The target was a Rieske 2Fe-2S domain-containing protein from Fulvivirga, possibly a single domain of a longer chain. The site ran across several of its strands and neighboring loops, and the binder was an 86-residue minibinder. All structures and binding effects described here were computed, not measured.

Target sequence: MKWVKIFNSLNEAKERMANKTPIKITVGNKVLCGVRINDNLHVSTNKCPHSGAALNEGRVNHLNEIICPLHSYRFNLLDGREANSQCADLEIFPVRIKEDGVYLAL

Starting binder: MEIIKIKGIEYELSLIKTDNRLLAPLTIRNEKGDYMNIAVASYNRKDDEIRYLSNYPDLTEEDEKIIEKLKKEFKKLVKEFKKENQ

The two are predicted to dock like this:
Amino acid sequence: MKWVKIFNSLNEAKERMANKTPIKITVGNKVLCGVRINDNLHVSTNKCPHSGAALNEGRVNHLNEIICPLHSYRFNLLDGREANSQCADLEIFPVRIKEDGVYLAL
Amino acid sequence: MEIIKIKGIEYELSLIKTDNRLLAPLTIRNEKGDYMNIAVASYNRKDDEIRYLSNYPDLTEEDEKIIEKLKKEFKKLVKEFKKENQ
Repeated sequence: MKWVKIFNSLNEAKERMANKTPIKITVGNKVLCGVRINDNLHVSTNKCPHSGAALNEGRVNHLNEIICPLHSYRFNLLDGREANSQCADLEIFPVRIKEDGVYLAL
Repeated sequence: MEIIKIKGIEYELSLIKTDNRLLAPLTIRNEKGDYMNIAVASYNRKDDEIRYLSNYPDLTEEDEKIIEKLKKEFKKLVKEFKKENQ
């Protein structure tokens, strides 16, 4: 894996990402889902492990789980585990916040 | 949620507890304000399984030592978490 800059600062990330509102992030040929929870950033694959639905079209609940829009499977944004252990894990990518930018490890 | 700081190195351990989950992200923060989660310990009552996510690049030998201490401590925390459901 190597670090790729995705934002020029945490402030830019806050401007582009409303709190707990998923967005689609494309890096090269990878389609990813980004979620900001306050000053913490979470990035996963955008494809739901169960159904293939686009996770950026889902929502984030009070337990900080991203919810697939098709069948409402819930994946914790910290570890990618589905709440009931009924399907494969969501792949989570490391994020590093630095003074000179926000970086994603791919 | 509890935050623990380890002297000499700014390691922060958070504990997140819900009805079925126990999660402990381990975060490094350096003197320049750089910030990164370097490991997540987690447990789910639904499968009674402890898992560790540690796919972060550029971990130092010291980071790995702290992660091993987290693993040992997290097992104790899970034991207590299971008792709370009884």

At the outset, the binder's Y35 paired backbone to backbone with the target's I97, while binder residues 42 to 51 faced the target loop running from D79 to D89. Each variant was compared with the baseline, the best design up to that point.

With Y35F, M36Q, D47Q and R51D, predicted affinity fell sharply. Without a hydroxyl, F35 lost the hydrogen bond to the target's N40. Q36 hydrogen-bonded to target R96 but left W3, and Q47 still bonded to target S85. D51 traded a salt bridge with target D89 for one with R81, so removing a like-charge pairing was not enough to rescue this combination.

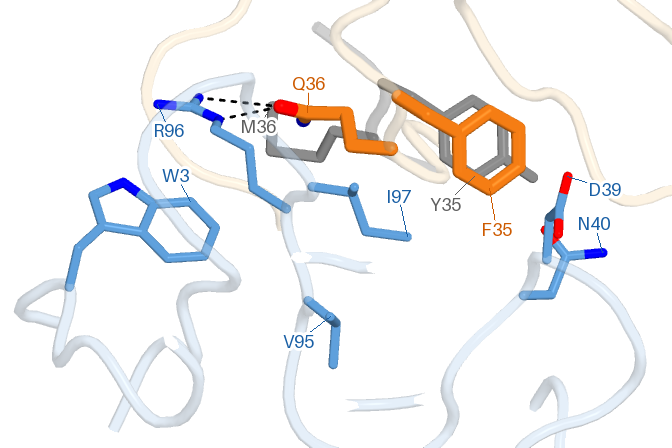
Y35F and M36Q near target W3, N40, R96 and I97, with old side chains in gray, new ones in orange and target residues in blue. Here and below, any dashes link polar atoms that lie close in one sampled model; the text follows the consensus of the predictions, so the two can differ.

As for G33S, D34M and D58K, modelled binding suffered badly. S33 only grazed the target, and M34 shifted from the target's K98 to I97. K58 gave up the hydrogen bond to target W3, plausibly because lysine cannot accept one from the indole NH as aspartate can.

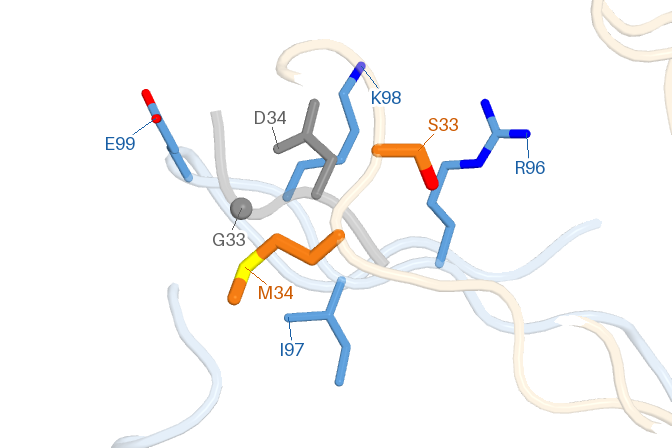
D34M and G33S beside target R96, I97, K98 and E99.

L23F, Y35K, R51I and N55L, set against the baseline, were predicted to be far weaker. The original residues had touched the target's L78, I97, D89 and P94, respectively, so the replacements spanned much of the interface. No reliable binding arrangement emerged, leaving no new contacts to interpret.

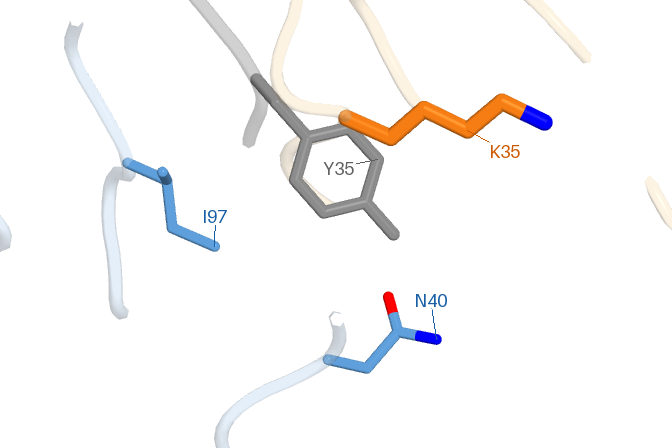
Y35K near target N40 and I97, with the variant laid onto the earlier design's pose.

Y35W, L53I and Y56H amounted to a large downgrade in predicted binding. They enlarged the ring resting on the target's I97, altered a leucine at the fringe of the site and shrank the ring on target P94. The binder could not be placed with confidence, so the cause stayed unclear.

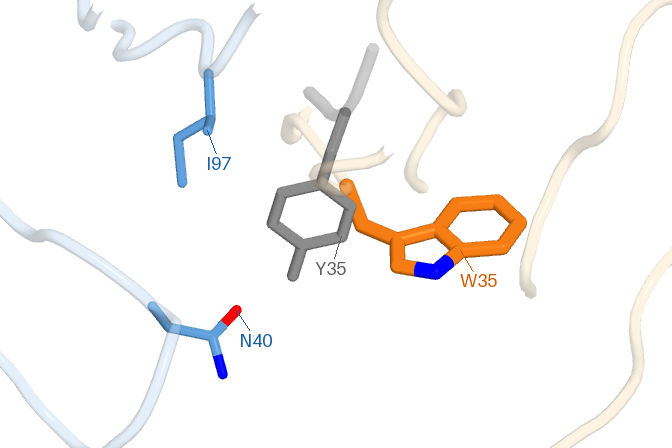
Y35W near target N40 and I97, with the variant superimposed on the earlier pose.

The R21L and L53R variant was dropped, as it was predicted to bind worse. Leucine could not keep R21's salt bridge with the target's D79. R53 lay against D79 without forming a bridge of its own, and binder P25 came off target L78. The missing charge pair may have contributed.

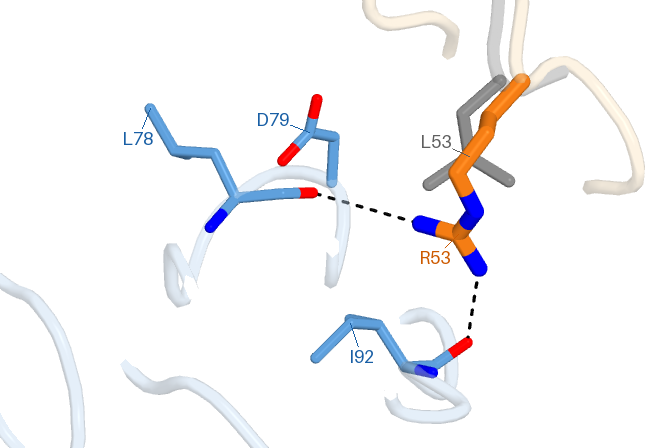
L53R beside target L78, D79 and I92.

With G33H and D47N, the modelled binder held the target less firmly. H33 hardly reached the target's R96 and I97, while N47 kept the hydrogen bond to target S85 but no longer packed against it. Elsewhere, bonds to target N40 and A83 disappeared as others formed with R81 and N84, a mixed picture with no clear culprit.

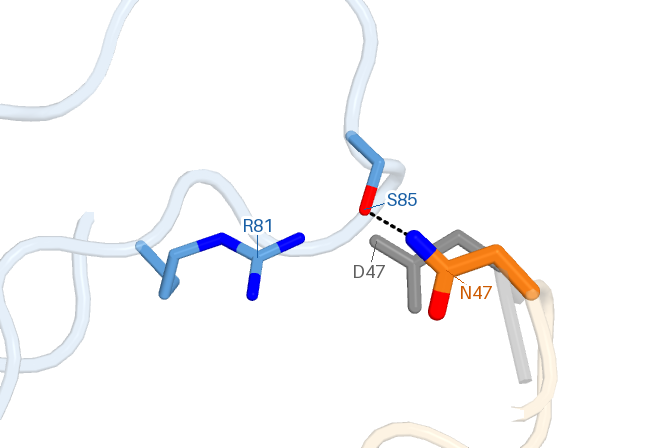
D47N near target R81 and S85.

After R21E and Y35K, expected affinity decreased. E21 lost the salt bridge to the target's D79 and sat near target E65, where like charges would repel. K35 preserved the hydrogen bonds to target N40 and I97, but not the ring's packing on I97. Either loss could have mattered.

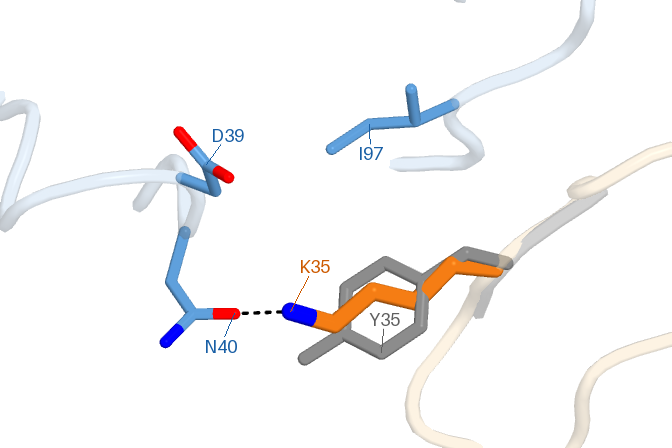
Y35K beside target D39, N40 and I97.

When it came to D34F and D58V, computed binding suffered greatly. One aspartate had rested against the target's K98 and the other had hydrogen-bonded to target W3. Neither hydrophobic side chain could offer a charge or accept a hydrogen bond, although without a dependable pose that explanation remained a guess.

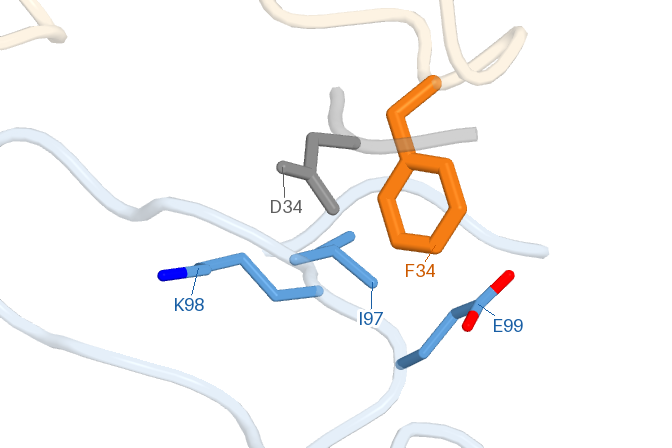
D34F near target I97, K98 and E99.

M36Q and K46Q, compared with the baseline, came out far weaker in the prediction. Both glutamines kept the old packing and added hydrogen bonds, Q36 to the target's R96 and Q46 to its N84. However, binder N44 and N55 lost their bonds to the target backbone. Exposed hydrogen bonds compete with water, so the new ones may have been worth little.

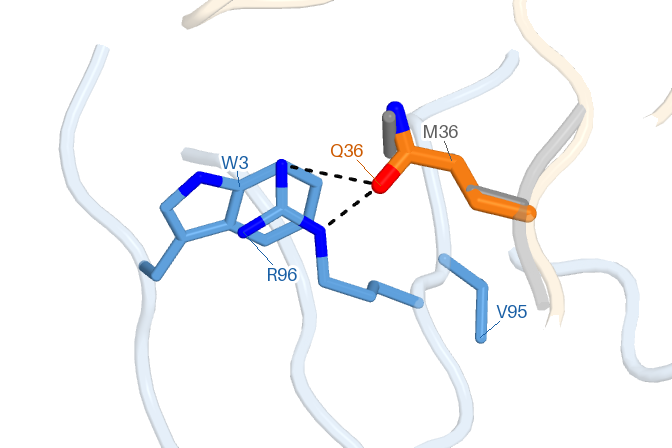
M36Q beside target W3, V95 and R96.

G33N, N44A and D47R added up to a steep downgrade in modelled binding. N33 stayed marginal, and A44 lost the bond to the backbone of the target's A83 with nothing in its place. R47 still bonded to target S85 but brought a positive charge close to target R81, a likely source of repulsion.

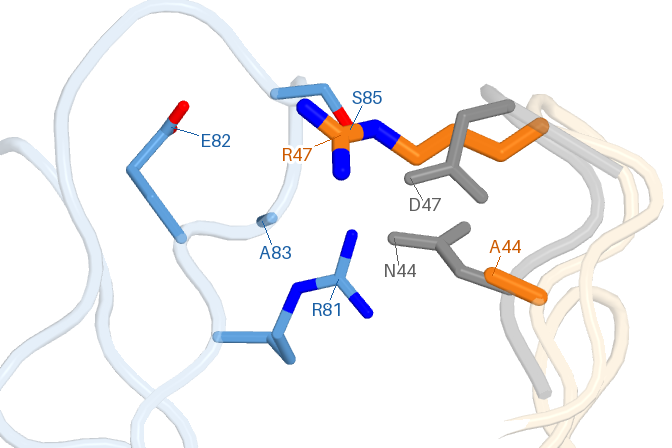
D47R and N44A along target R81, E82, A83 and S85.

The S42T, K46E and D58E variant was discarded, with much worse predicted binding. T42 kept the bond to the target's D79, and E46 still lay on target N84. The longer E58 lost the hydrogen bond to target W3, suggesting that charge alone was insufficient there. Binder N44 and D47 also let go of target A83 and S85.

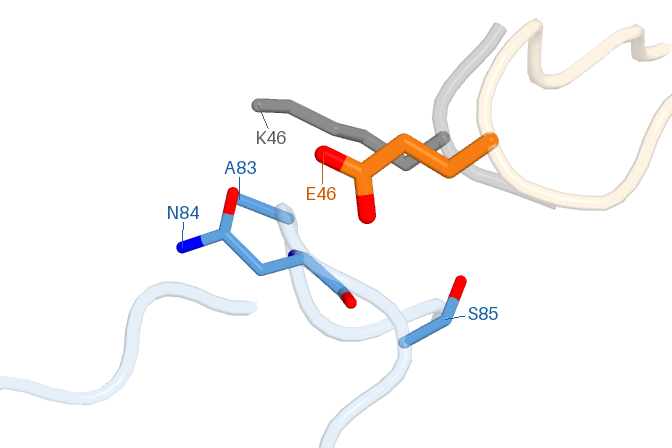
K46E next to target A83, N84 and S85.

With Y35E, M36L and K46E, the binder was predicted to hold the target far less firmly. The replacements removed the ring from the target's I97, put a branched side chain where methionine had met target W3 and R96, and reversed the charge beside target N84. The pose was too uncertain to separate their effects.

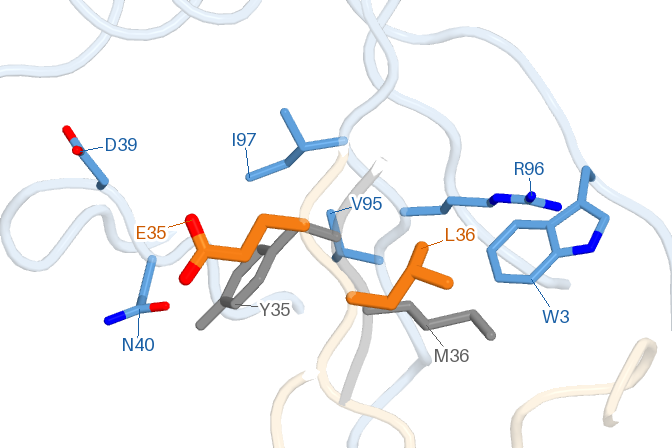
Y35E and M36L near target W3, N40, R96 and I97.

Following L13P, N44L, K46F and E61D, predicted affinity increased, and this variant became the baseline. L44 exchanged the hydrogen bond to the target's A83 for packing on target R81, and F46 took over the contact with target N84. Nonpolar side chains may suit this loop because they can cover arginine's hydrocarbon stem and asparagine's flat amide. Binder S42 gained a backbone hydrogen bond with R81, while Y35 lost its bond to target N40. P13 and D61 made no lasting target contact, but no single replacement could be credited.

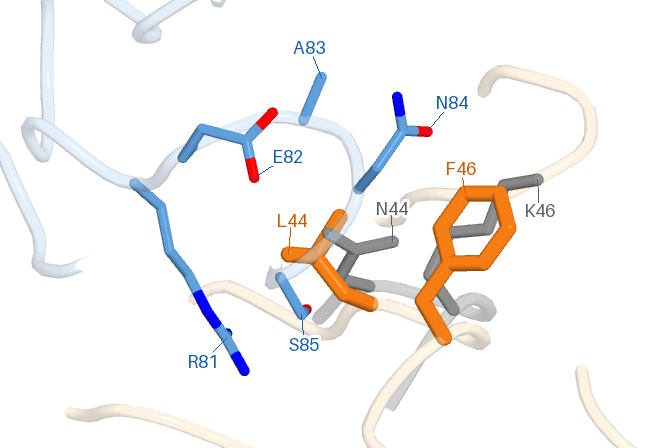
N44L and K46F along the target loop from R81 to S85.

In the case of I6K and L23M, modelled binding improved, and both were carried forward. Position 6 stayed away from the target. M23 kept leucine's contact with the target's L78 and also reached N76, probably helped by its longer, more flexible side chain, though an indirect effect of K6 could not be excluded.

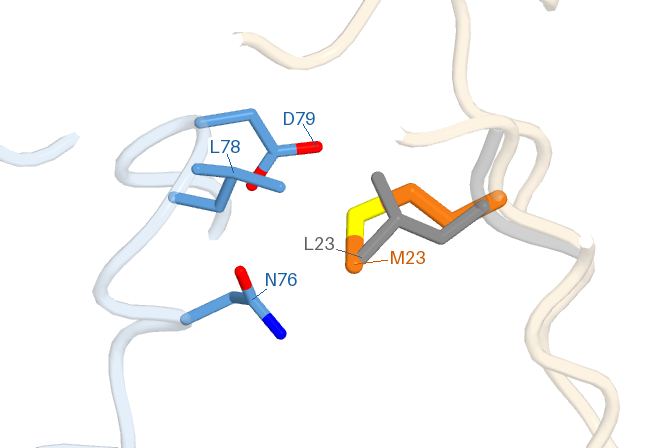
L23M beside target N76, L78 and D79.

A24I, I28V and M36F, weighed against that baseline, were predicted to be stronger, and all three were kept. Positions 24 and 28 had no stable target contact before or after. F36 lay on the target's R96 as methionine had, and an aromatic ring can interact favorably with arginine's positive charge. That is only an inference, since the contacts showed no gain and binder R21 lost a bond to the target's R81 backbone.

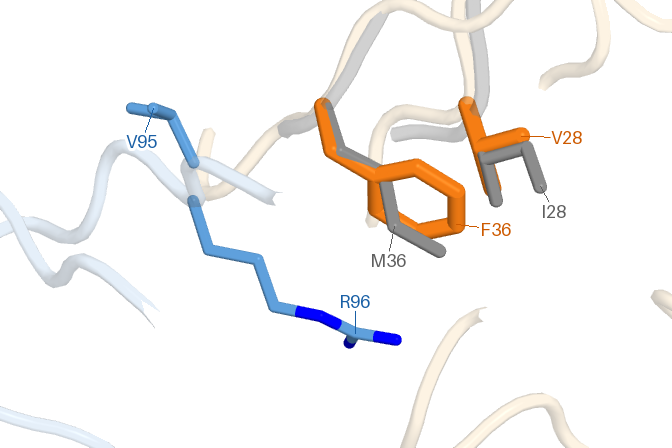
M36F and I28V, with target V95 and R96.

R21Q and L44Y together were roughly neutral for predicted binding, so the baseline stood. Q21 lost the salt bridge to the target's D79 and only brushed N76. Y44 kept the packing on target R81, extended it to A83 and hydrogen-bonded to D79. A gain at one position may have offset a loss at the other.

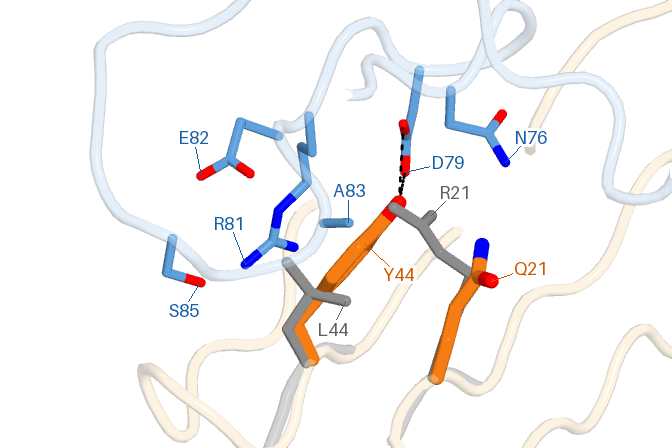
L44Y and R21Q near target N76, D79, R81 and A83.

The R21N, K32Q and Y35W variant was set aside, its computed binding being far worse. The pose shifted, and none of the new residues held a target contact. Gone were R21's salt bridge with the target's D79 and Y35's interactions with target D39 and I97. Tryptophan may have been too bulky for that spot, but it was never tried alone.

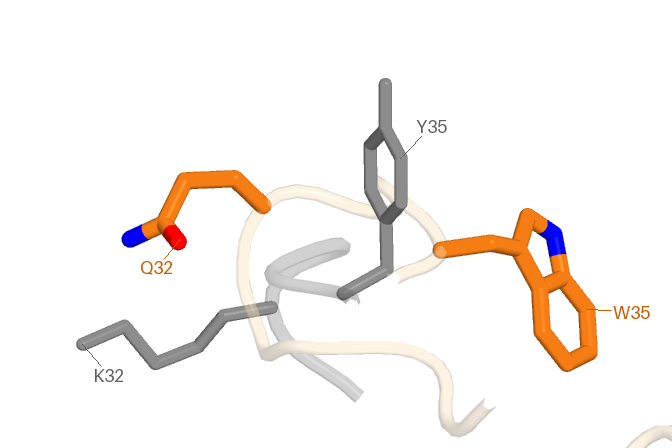
Y35W and K32Q, with the old binder laid onto the new pose and no target residue near enough to draw.

The best design overall therefore carried I6K, L13P, L23M, A24I, I28V, M36F, N44L, K46F and E61D. It was predicted to bind far better than the starting design, with a confidently modelled interface.

Final binder: MEIIKKKGIEYEPSLIKTDNRLMIPLTVRNEKGDYFNIAVASYLRFDDEIRYLSNYPDLTDEDEKIIEKLKKEFKKLVKEFKKENQ

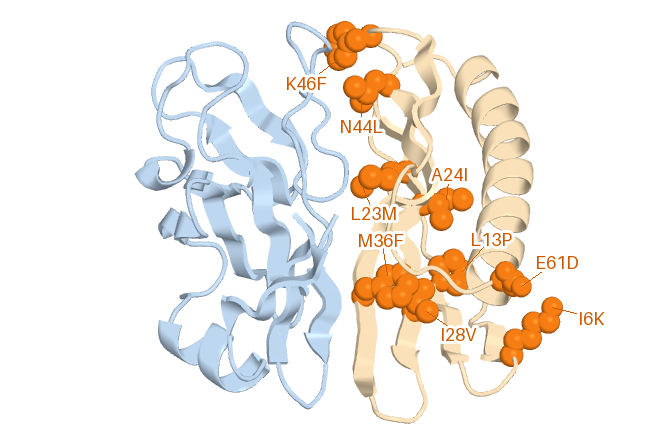
The whole final complex, with the target in pale blue, the binder in pale orange and side chains that differ from the start as orange spheres.

Because replacements always came in groups, the lessons for individual positions are tentative. On one side of the site, the predictions favor tyrosine at binder position 35, pairing with the target's I97 and bonding to the backbone of D39. They also favor aspartate at 34, beside target K98, and at 58, where it bonds to target W3. Every variant that altered one of these positions was predicted to bind worse. Phenylalanine at 36 suits target R96, while the binder's Y56 and P57 cover target P94.

On the other side, the predictions favor methionine at binder position 23 against target L78 and N76, leucine or possibly tyrosine at 44 against target R81, and phenylalanine at 46 against target N84. Around that packing, they favor keeping the binder's R21 and S42 on target D79, its D47 on target R81 and S85, and its R51 on target D89.

The predictions argue against glutamine at binder position 36, glutamine or glutamate at 46, and side chains added at G33. They also discourage a negative charge at 21, a positive one at 47, and trading established packing for exposed hydrogen bonds.